Interviewer: How does the starting design sit on its target, a tail terminator protein from Alphaproteobacteria?

The target: MSIVHVRAALESALAAMTPAMASAWENTPYAPVSGTPYQRVYLLTAEPENIEWGPSHTERGYLQVSLAYPLDAGPSAAATRAELIRATFYRGRSFTSGGVTVVVERTPEIASGRIEDDRYVVPVKVRFYAIIRS

The starting binder, 94 residues long: GEGEEEEEKKALLKLFKALKKIFKRLIKKEGMSAQDVAKELRKEAKKEKKKFSPDYAIYINTLIKVLESFIEEGDEGEEELEDTLDNFIEIVKQ

Designer: The structures and outcomes here are model predictions, not measurements. The binder's third helix lies across the target's strands, with binder Ile58, Tyr59 and Thr62 against target Ile131. Its second helix meets target Trp53, and its fourth reaches target Val103. Binder Glu72, Glu73, Asp75 and Glu80 form salt bridges with target Arg91 or Arg106.

Interviewer: Would a binder carrying p.Tyr56Phe and p.Glu73Asp outcompete that design?

Designer: Plausibly yes, by a wide predicted margin, so it becomes the incumbent, the design to build on. The shorter Asp73 keeps the salt bridge to target Arg91 but gives up packing on Arg106 and hydrogen bonds to Thr107. Binder Phe56 grazes target Arg133, where tyrosine had no steady partner. Neither substitution can be credited separately.

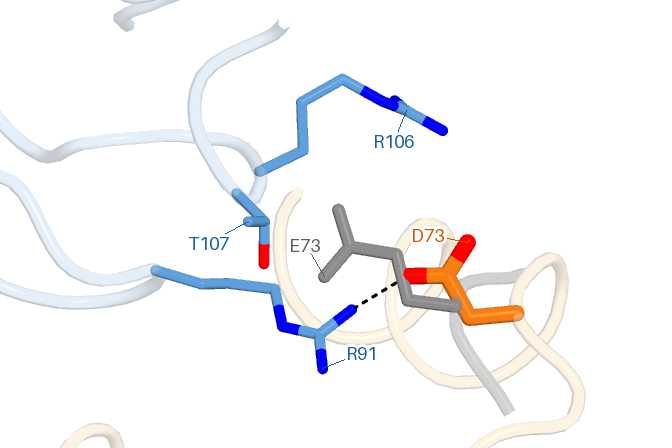
Binder p.Glu73Asp near target Arg91, Arg106 and Thr107, with the old side chain gray, the new one orange and target residues blue. These views use one predicted model apiece and draw its polar contacts as dashes; the text follows the consensus of the predictions, so the two can differ.

Interviewer: Would it bind better or worse after p.Pro54Tyr and p.Thr84Ile?

Designer: Much worse, the model suggests. Binder position 54 leaves target Trp53 for Gly54 and Pro55, and position 84 moves from target Gly92 to Arg91. The binder also loses contacts with target Ser56, so the bulky tyrosine may unsettle that loop.

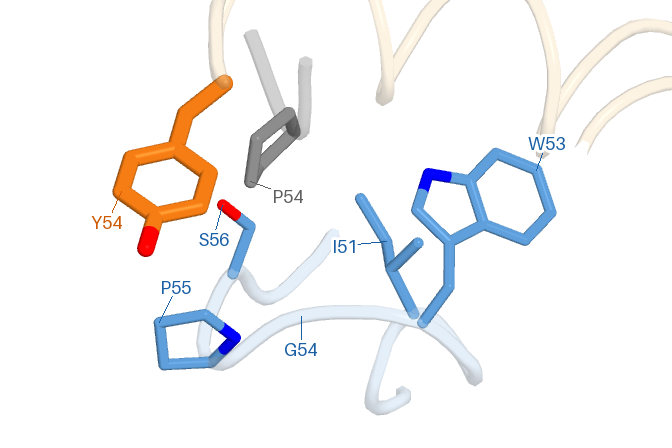
Binder p.Pro54Tyr beside target Trp53, Gly54, Pro55 and Ser56.

Interviewer: Does p.Glu72Pro cost us anything?

Designer: Yes, a great deal of predicted binding. The salt bridge to target Arg106 disappears and the binder shifts, losing contacts with target Val103 and Tyr129. Proline lacks both the charge and the backbone hydrogen a helix uses, and either could matter.

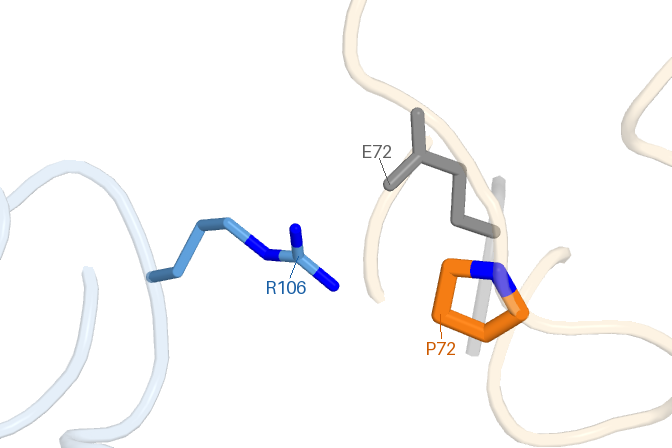
Binder p.Glu72Pro beside target Arg106.

Interviewer: Is binding diminished in the p.Val66Phe mutant?

Designer: Yes, sharply, in the prediction. Binder Val66 lightly touches target Arg91, Gly92 and Val103 through Glu105. With phenylalanine, the model finds no reliable placement for the binder. I infer that the ring has too little room.

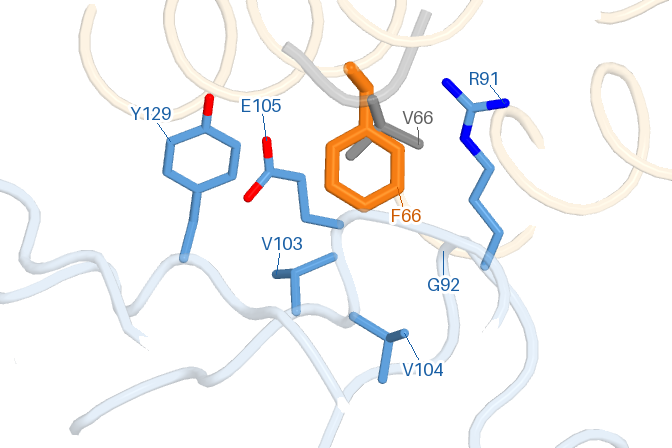
Binder p.Val66Phe among target Arg91, Gly92, Val103, Val104 and Glu105.

Interviewer: If a mutant with p.Phe56Val, p.Val66Ala and p.Glu72Asp were built, would it beat the incumbent?

Designer: Probably not; it is expected to fall far short. All three side chains shrink, at positions facing target Arg133, the Val103 region and Arg106 respectively. No convincing complex emerges, so contacts cannot identify the cause.

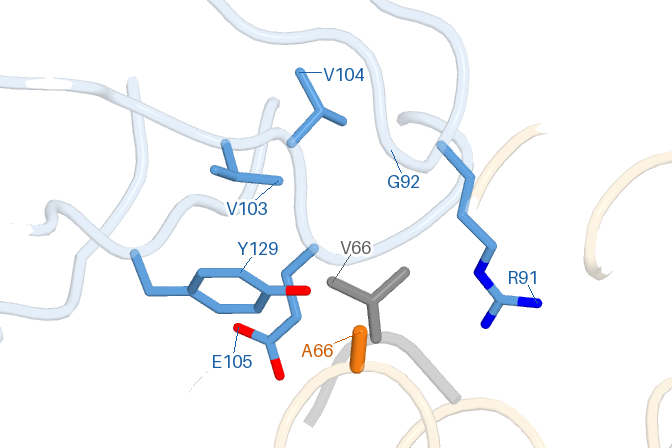
Binder p.Val66Ala among target Arg91, Gly92, Val103, Val104 and Glu105.

Interviewer: Would p.Tyr59Leu with p.Glu80Arg outcompete the incumbent?

Designer: No, it is predicted to lose heavily. Binder Leu59 still meets target Ile131 but lacks tyrosine's packing and hydrogen bond with Arg133. Binder Arg80 rests on target Tyr90 instead of pairing with Arg91. Both losses may hurt, and the charge reversal puts one positive group near another.

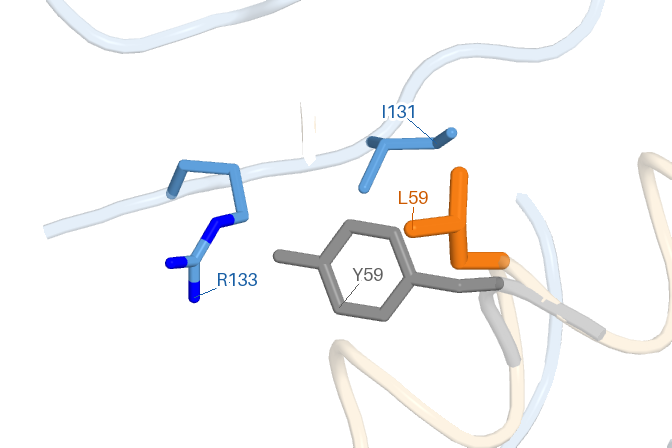
Binder p.Tyr59Leu beside target Ile131 and Arg133.

Interviewer: Better or worse after p.Thr62Val?

Designer: Better, by prediction, and this mutant becomes the incumbent. Binder Val62, in the middle of the third helix, keeps target Val103 and Ile131 and adds Tyr129. Replacing a hydroxyl with a methyl preserves the shape and probably suits this nonpolar patch.

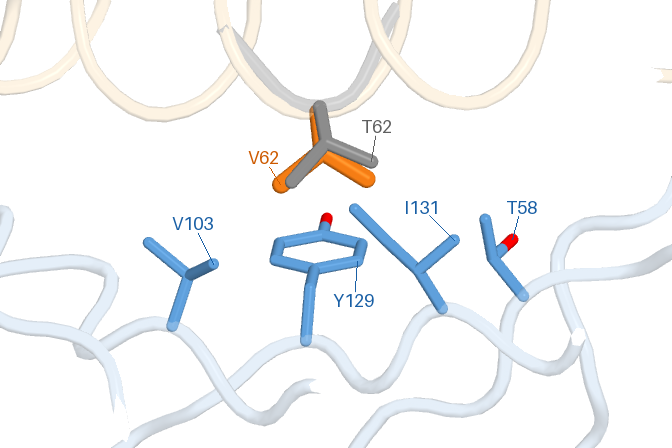
Binder p.Thr62Val against target Val103, Tyr129 and Ile131.

Interviewer: Do p.Ile58Leu, p.Lys65Asn and p.Glu80Lys cost any binding?

Designer: Yes, the computed loss is large. Binder Leu58 keeps target Ser56, His57 and Thr58 but lets go of Glu52 and Ile131. Binder Asn65 still lies on target Tyr129, while Lys80 forfeits the Arg91 salt bridge. Binder Glu76 picks up that arginine, apparently without making up the difference.

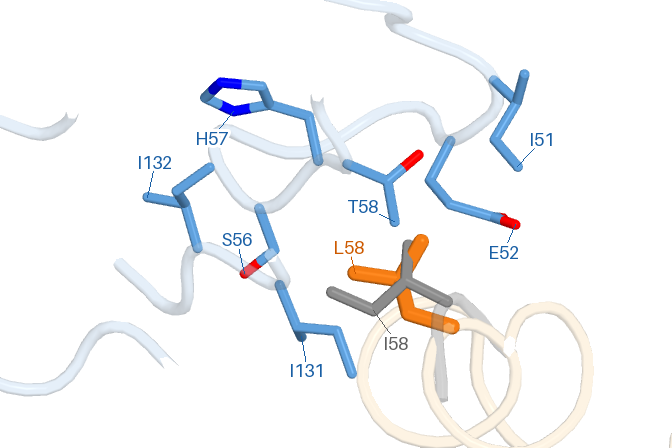
Binder p.Ile58Leu near target Glu52, Ser56, His57, Thr58 and Ile131.

Interviewer: Is binding diminished with p.Lys49Leu and p.Val62Phe?

Designer: Yes, greatly, according to the model. Binder position 49 has no steady partner either way. Binder Phe62 gains target Thr58 and Ala130 but leaves Val103, and other contacts with target Ser56 and Arg133 vanish. The ring may be too large to seat the helix as valine does.

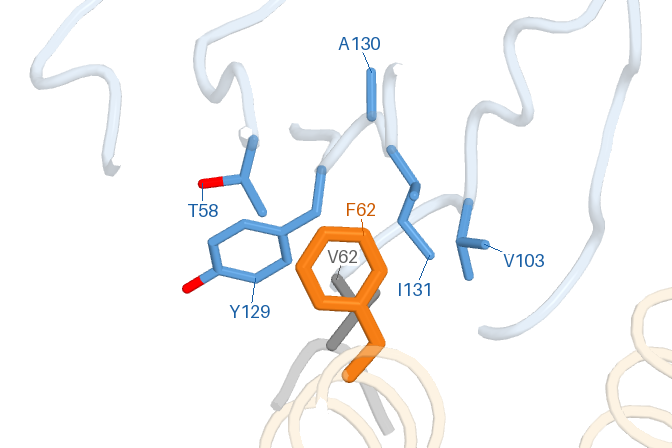
Binder p.Val62Phe among target Thr58, Val103, Tyr129, Ala130 and Ile131.

Interviewer: Once built, would a mutant with p.Ser69Lys and p.Phe70Leu beat the incumbent?

Designer: Probably not; it should trail badly. Binder Lys69 gains a salt bridge to target Glu105, but loses serine's hydrogen bonds to Arg91 and the Glu105 backbone, and brings positive charge close to Arg106. Binder Leu70 still contacts target Arg91. A new salt bridge need not repay what it displaces.

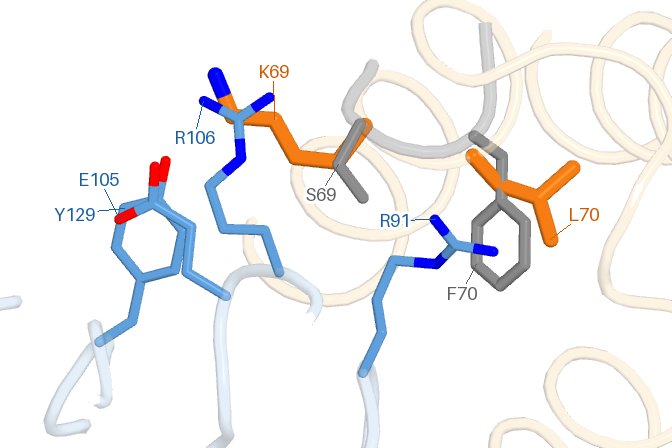
Binder p.Ser69Lys and p.Phe70Leu near target Arg91, Glu105 and Arg106.

Interviewer: Would p.Ala57Phe with p.Ile91Tyr outcompete the incumbent?

Designer: No, it would plausibly lose by a lot. Binder Ala57 has no steady contact, while binder Ile91 rests on target Ser94 and Thr101. With both made aromatic, the model cannot place the binder confidently. Crowding is possible, but no contacts show it.

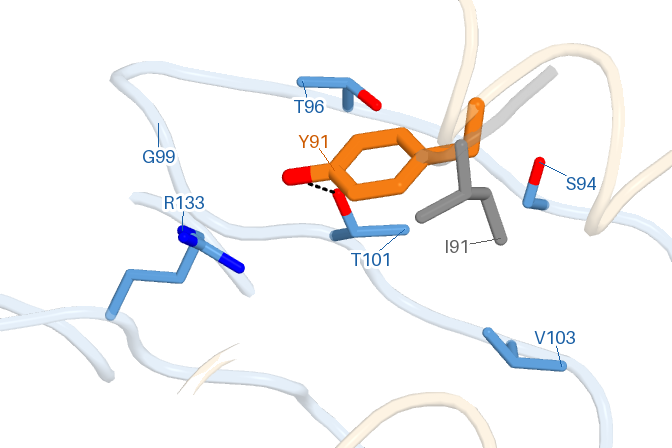
Binder p.Ile91Tyr near target Ser94, Thr101 and Val103.

Interviewer: Would binding be better or worse after p.Glu5Gly and p.Lys49His?

Designer: Far worse, in the model. Binder Gly5 loses the salt bridge to target Arg133, and glycine may also loosen the first helix. Binder His49, like the lysine, makes no steady contact, so I suspect position 5, though nothing isolates it.

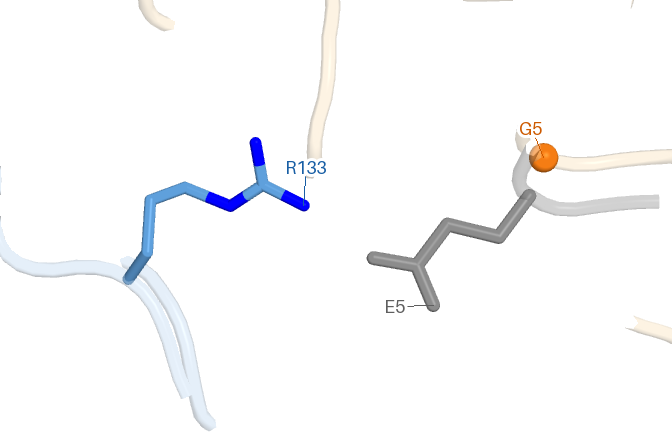
Binder p.Glu5Gly beside target Arg133.

Interviewer: Do p.Ala57Arg and p.Glu72Gln cost us anything?

Designer: No, predicted binding holds about level, and the incumbent stays. Binder Arg57 gains a salt bridge to target Glu52, while Gln72 trades its salt bridge with target Arg106 for a hydrogen bond. The effects may cancel, or both may be small.

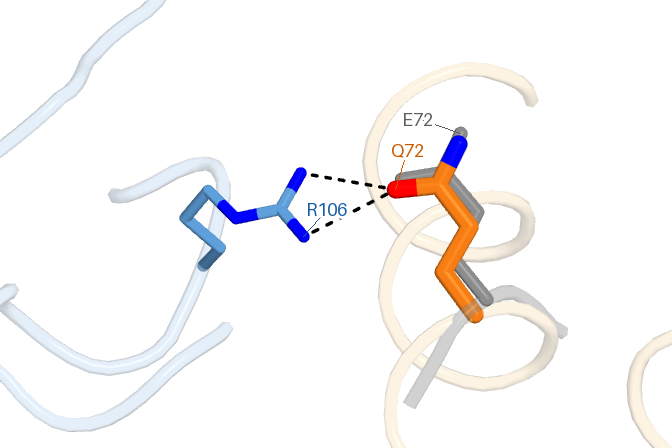
Binder p.Glu72Gln beside target Arg106.

Interviewer: Is binding diminished by p.Pro54Tyr, p.Asp55Asn and p.Asp73Glu?

Designer: Yes, the predicted drop is steep. Binder Tyr54 again moves from target Trp53 to Gly54 and Pro55, and Asn55 leaves target Ser56. Binder Glu73 regains target Thr107 but bridges only to Arg91, whereas aspartate in this incumbent also pairs with Arg106. Contacts with target Arg133 are lost too, so the blame cannot be assigned.

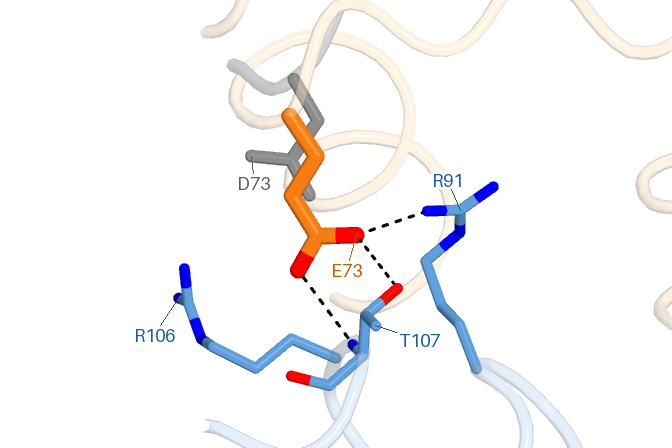
Binder p.Asp73Glu near target Arg91, Arg106 and Thr107.

Interviewer: Assuming we built p.Pro54His, p.Asp75Ser and p.Thr84Ile together, would that beat the incumbent?

Designer: Most likely yes; it is predicted to bind better and takes over. Binder His54 leaves target Trp53 to pack against Ser56 and hydrogen-bond to its backbone. Binder Ser75 hydrogen-bonds to target Arg91, where aspartate had no steady contact, and Ile84 moves from target Gly92 onto that arginine. Ile84 also appeared in a losing mutant, which casts more suspicion on its companion there, Tyr54.

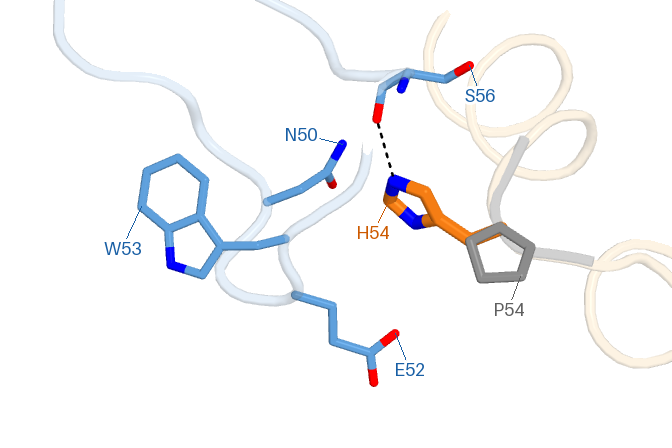
Binder p.Pro54His near target Trp53 and Ser56.

Interviewer: Would p.His54Pro with p.Lys65Arg outcompete this incumbent?

Designer: Plausibly not; they look evenly matched in the model, so the incumbent stands. Binder Pro54 gives up target Ser56 and only brushes Trp53, while Arg65 lies on target Tyr129 as lysine does. Unless arginine compensates, the previous gain probably owes more to binder positions 75 and 84 than to histidine.

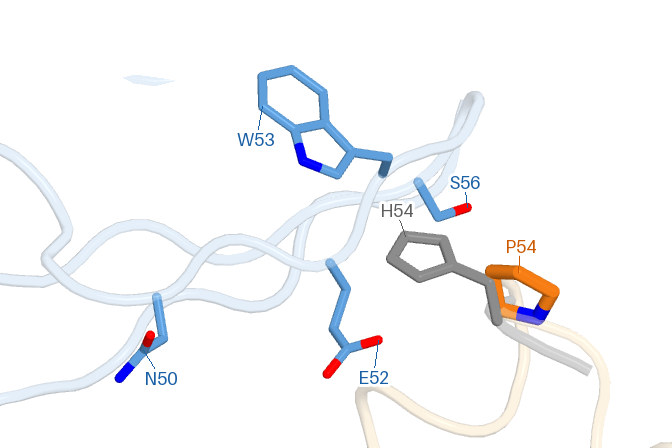
Binder p.His54Pro near target Trp53 and Ser56.

Interviewer: Better or worse after p.Ile58Met and p.Phe70Met?

Designer: Considerably worse, by prediction. Binder Met58 keeps target Ile131 but loses Ser56, His57 and Thr58, and neighbouring hydrogen bonds to Ser56 go too. Binder Met70 stays on target Arg91. Flexible methionine may fill these spaces less well than a branched chain or a ring.

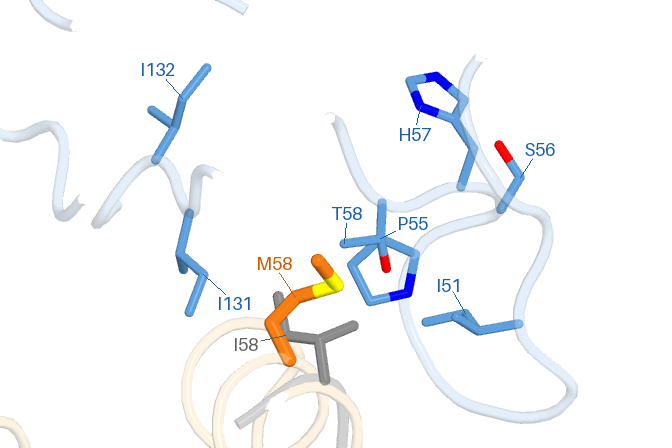
Binder p.Ile58Met near target Ser56, His57, Thr58 and Ile131.

Interviewer: Do p.Tyr59Leu and p.Lys65Met cost any binding?

Designer: Yes, much is lost in the prediction. Binder Met65 still lies on target Tyr129, but Leu59 loses target Arg133 and scarcely reaches Ile131. The binder's Glu5 salt bridge and hydrogen bonds to target Ser56 also disappear. Both mutants with Leu59 fare badly, which points to the tyrosine without proving it.

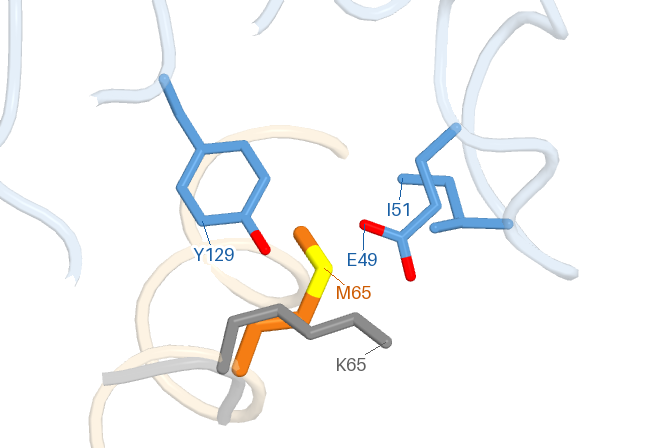
Binder p.Lys65Met near target Glu49, Ile51 and Tyr129.

Interviewer: Which design comes out best overall?

Designer: The one carrying p.Pro54His, p.Tyr56Phe, p.Thr62Val, p.Glu73Asp, p.Asp75Ser and p.Thr84Ile. It is predicted to bind far better than the start, with a confidently modelled interface.

Its sequence: GEGEEEEEKKALLKLFKALKKIFKRLIKKEGMSAQDVAKELRKEAKKEKKKFSHDFAIYINVLIKVLESFIEDGSEGEEELEDILDNFIEIVKQ

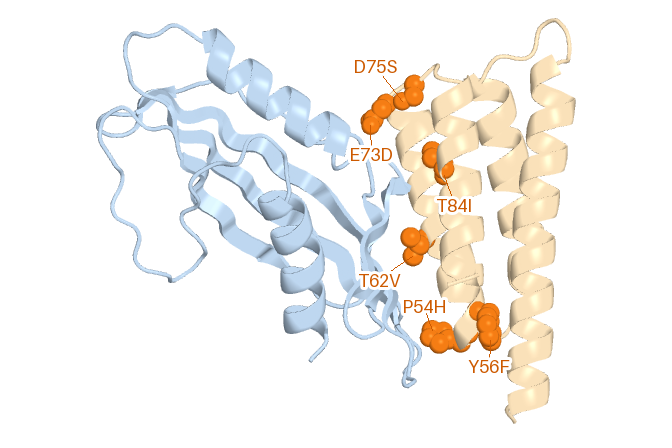
The whole final complex, with the target pale blue, the binder pale orange and side chains that differ from the start as orange spheres.

Interviewer: So what does this target want from a binder?

Designer: The predictions favor a close-fitting third helix on the patch formed by target Val103, Tyr129 and Ile131. That means compact, branched, nonpolar side chains at binder positions 58, 62 and 66, with Tyr59 spanning target Ile131 and Arg133. The evidence is cleanest for valine at 62 and 66, each changed alone. Binder Phe88 and Ile91 extend the packing along the strands.

Around the patch, the predictions favor acidic or polar partners for the target's arginines: binder Glu5 for Arg133, Asp73 and Glu80 for Arg91, and Glu72 and Asp73 for Arg106. Small hydrogen-bonding serines at binder positions 69 and 75 also meet target Arg91, while Phe70 and Ile84 pack against it. Proline or histidine at 54, lysine or arginine at 65, and glutamine at 72 appear tolerated.

They disfavor phenylalanine at binder position 66 and proline at 72. Less certainly, since these come with other substitutions, they argue against an aromatic ring at 62, tyrosine at 54, leucine at 59, and positive charge at 69 or 80, beside the target's arginines.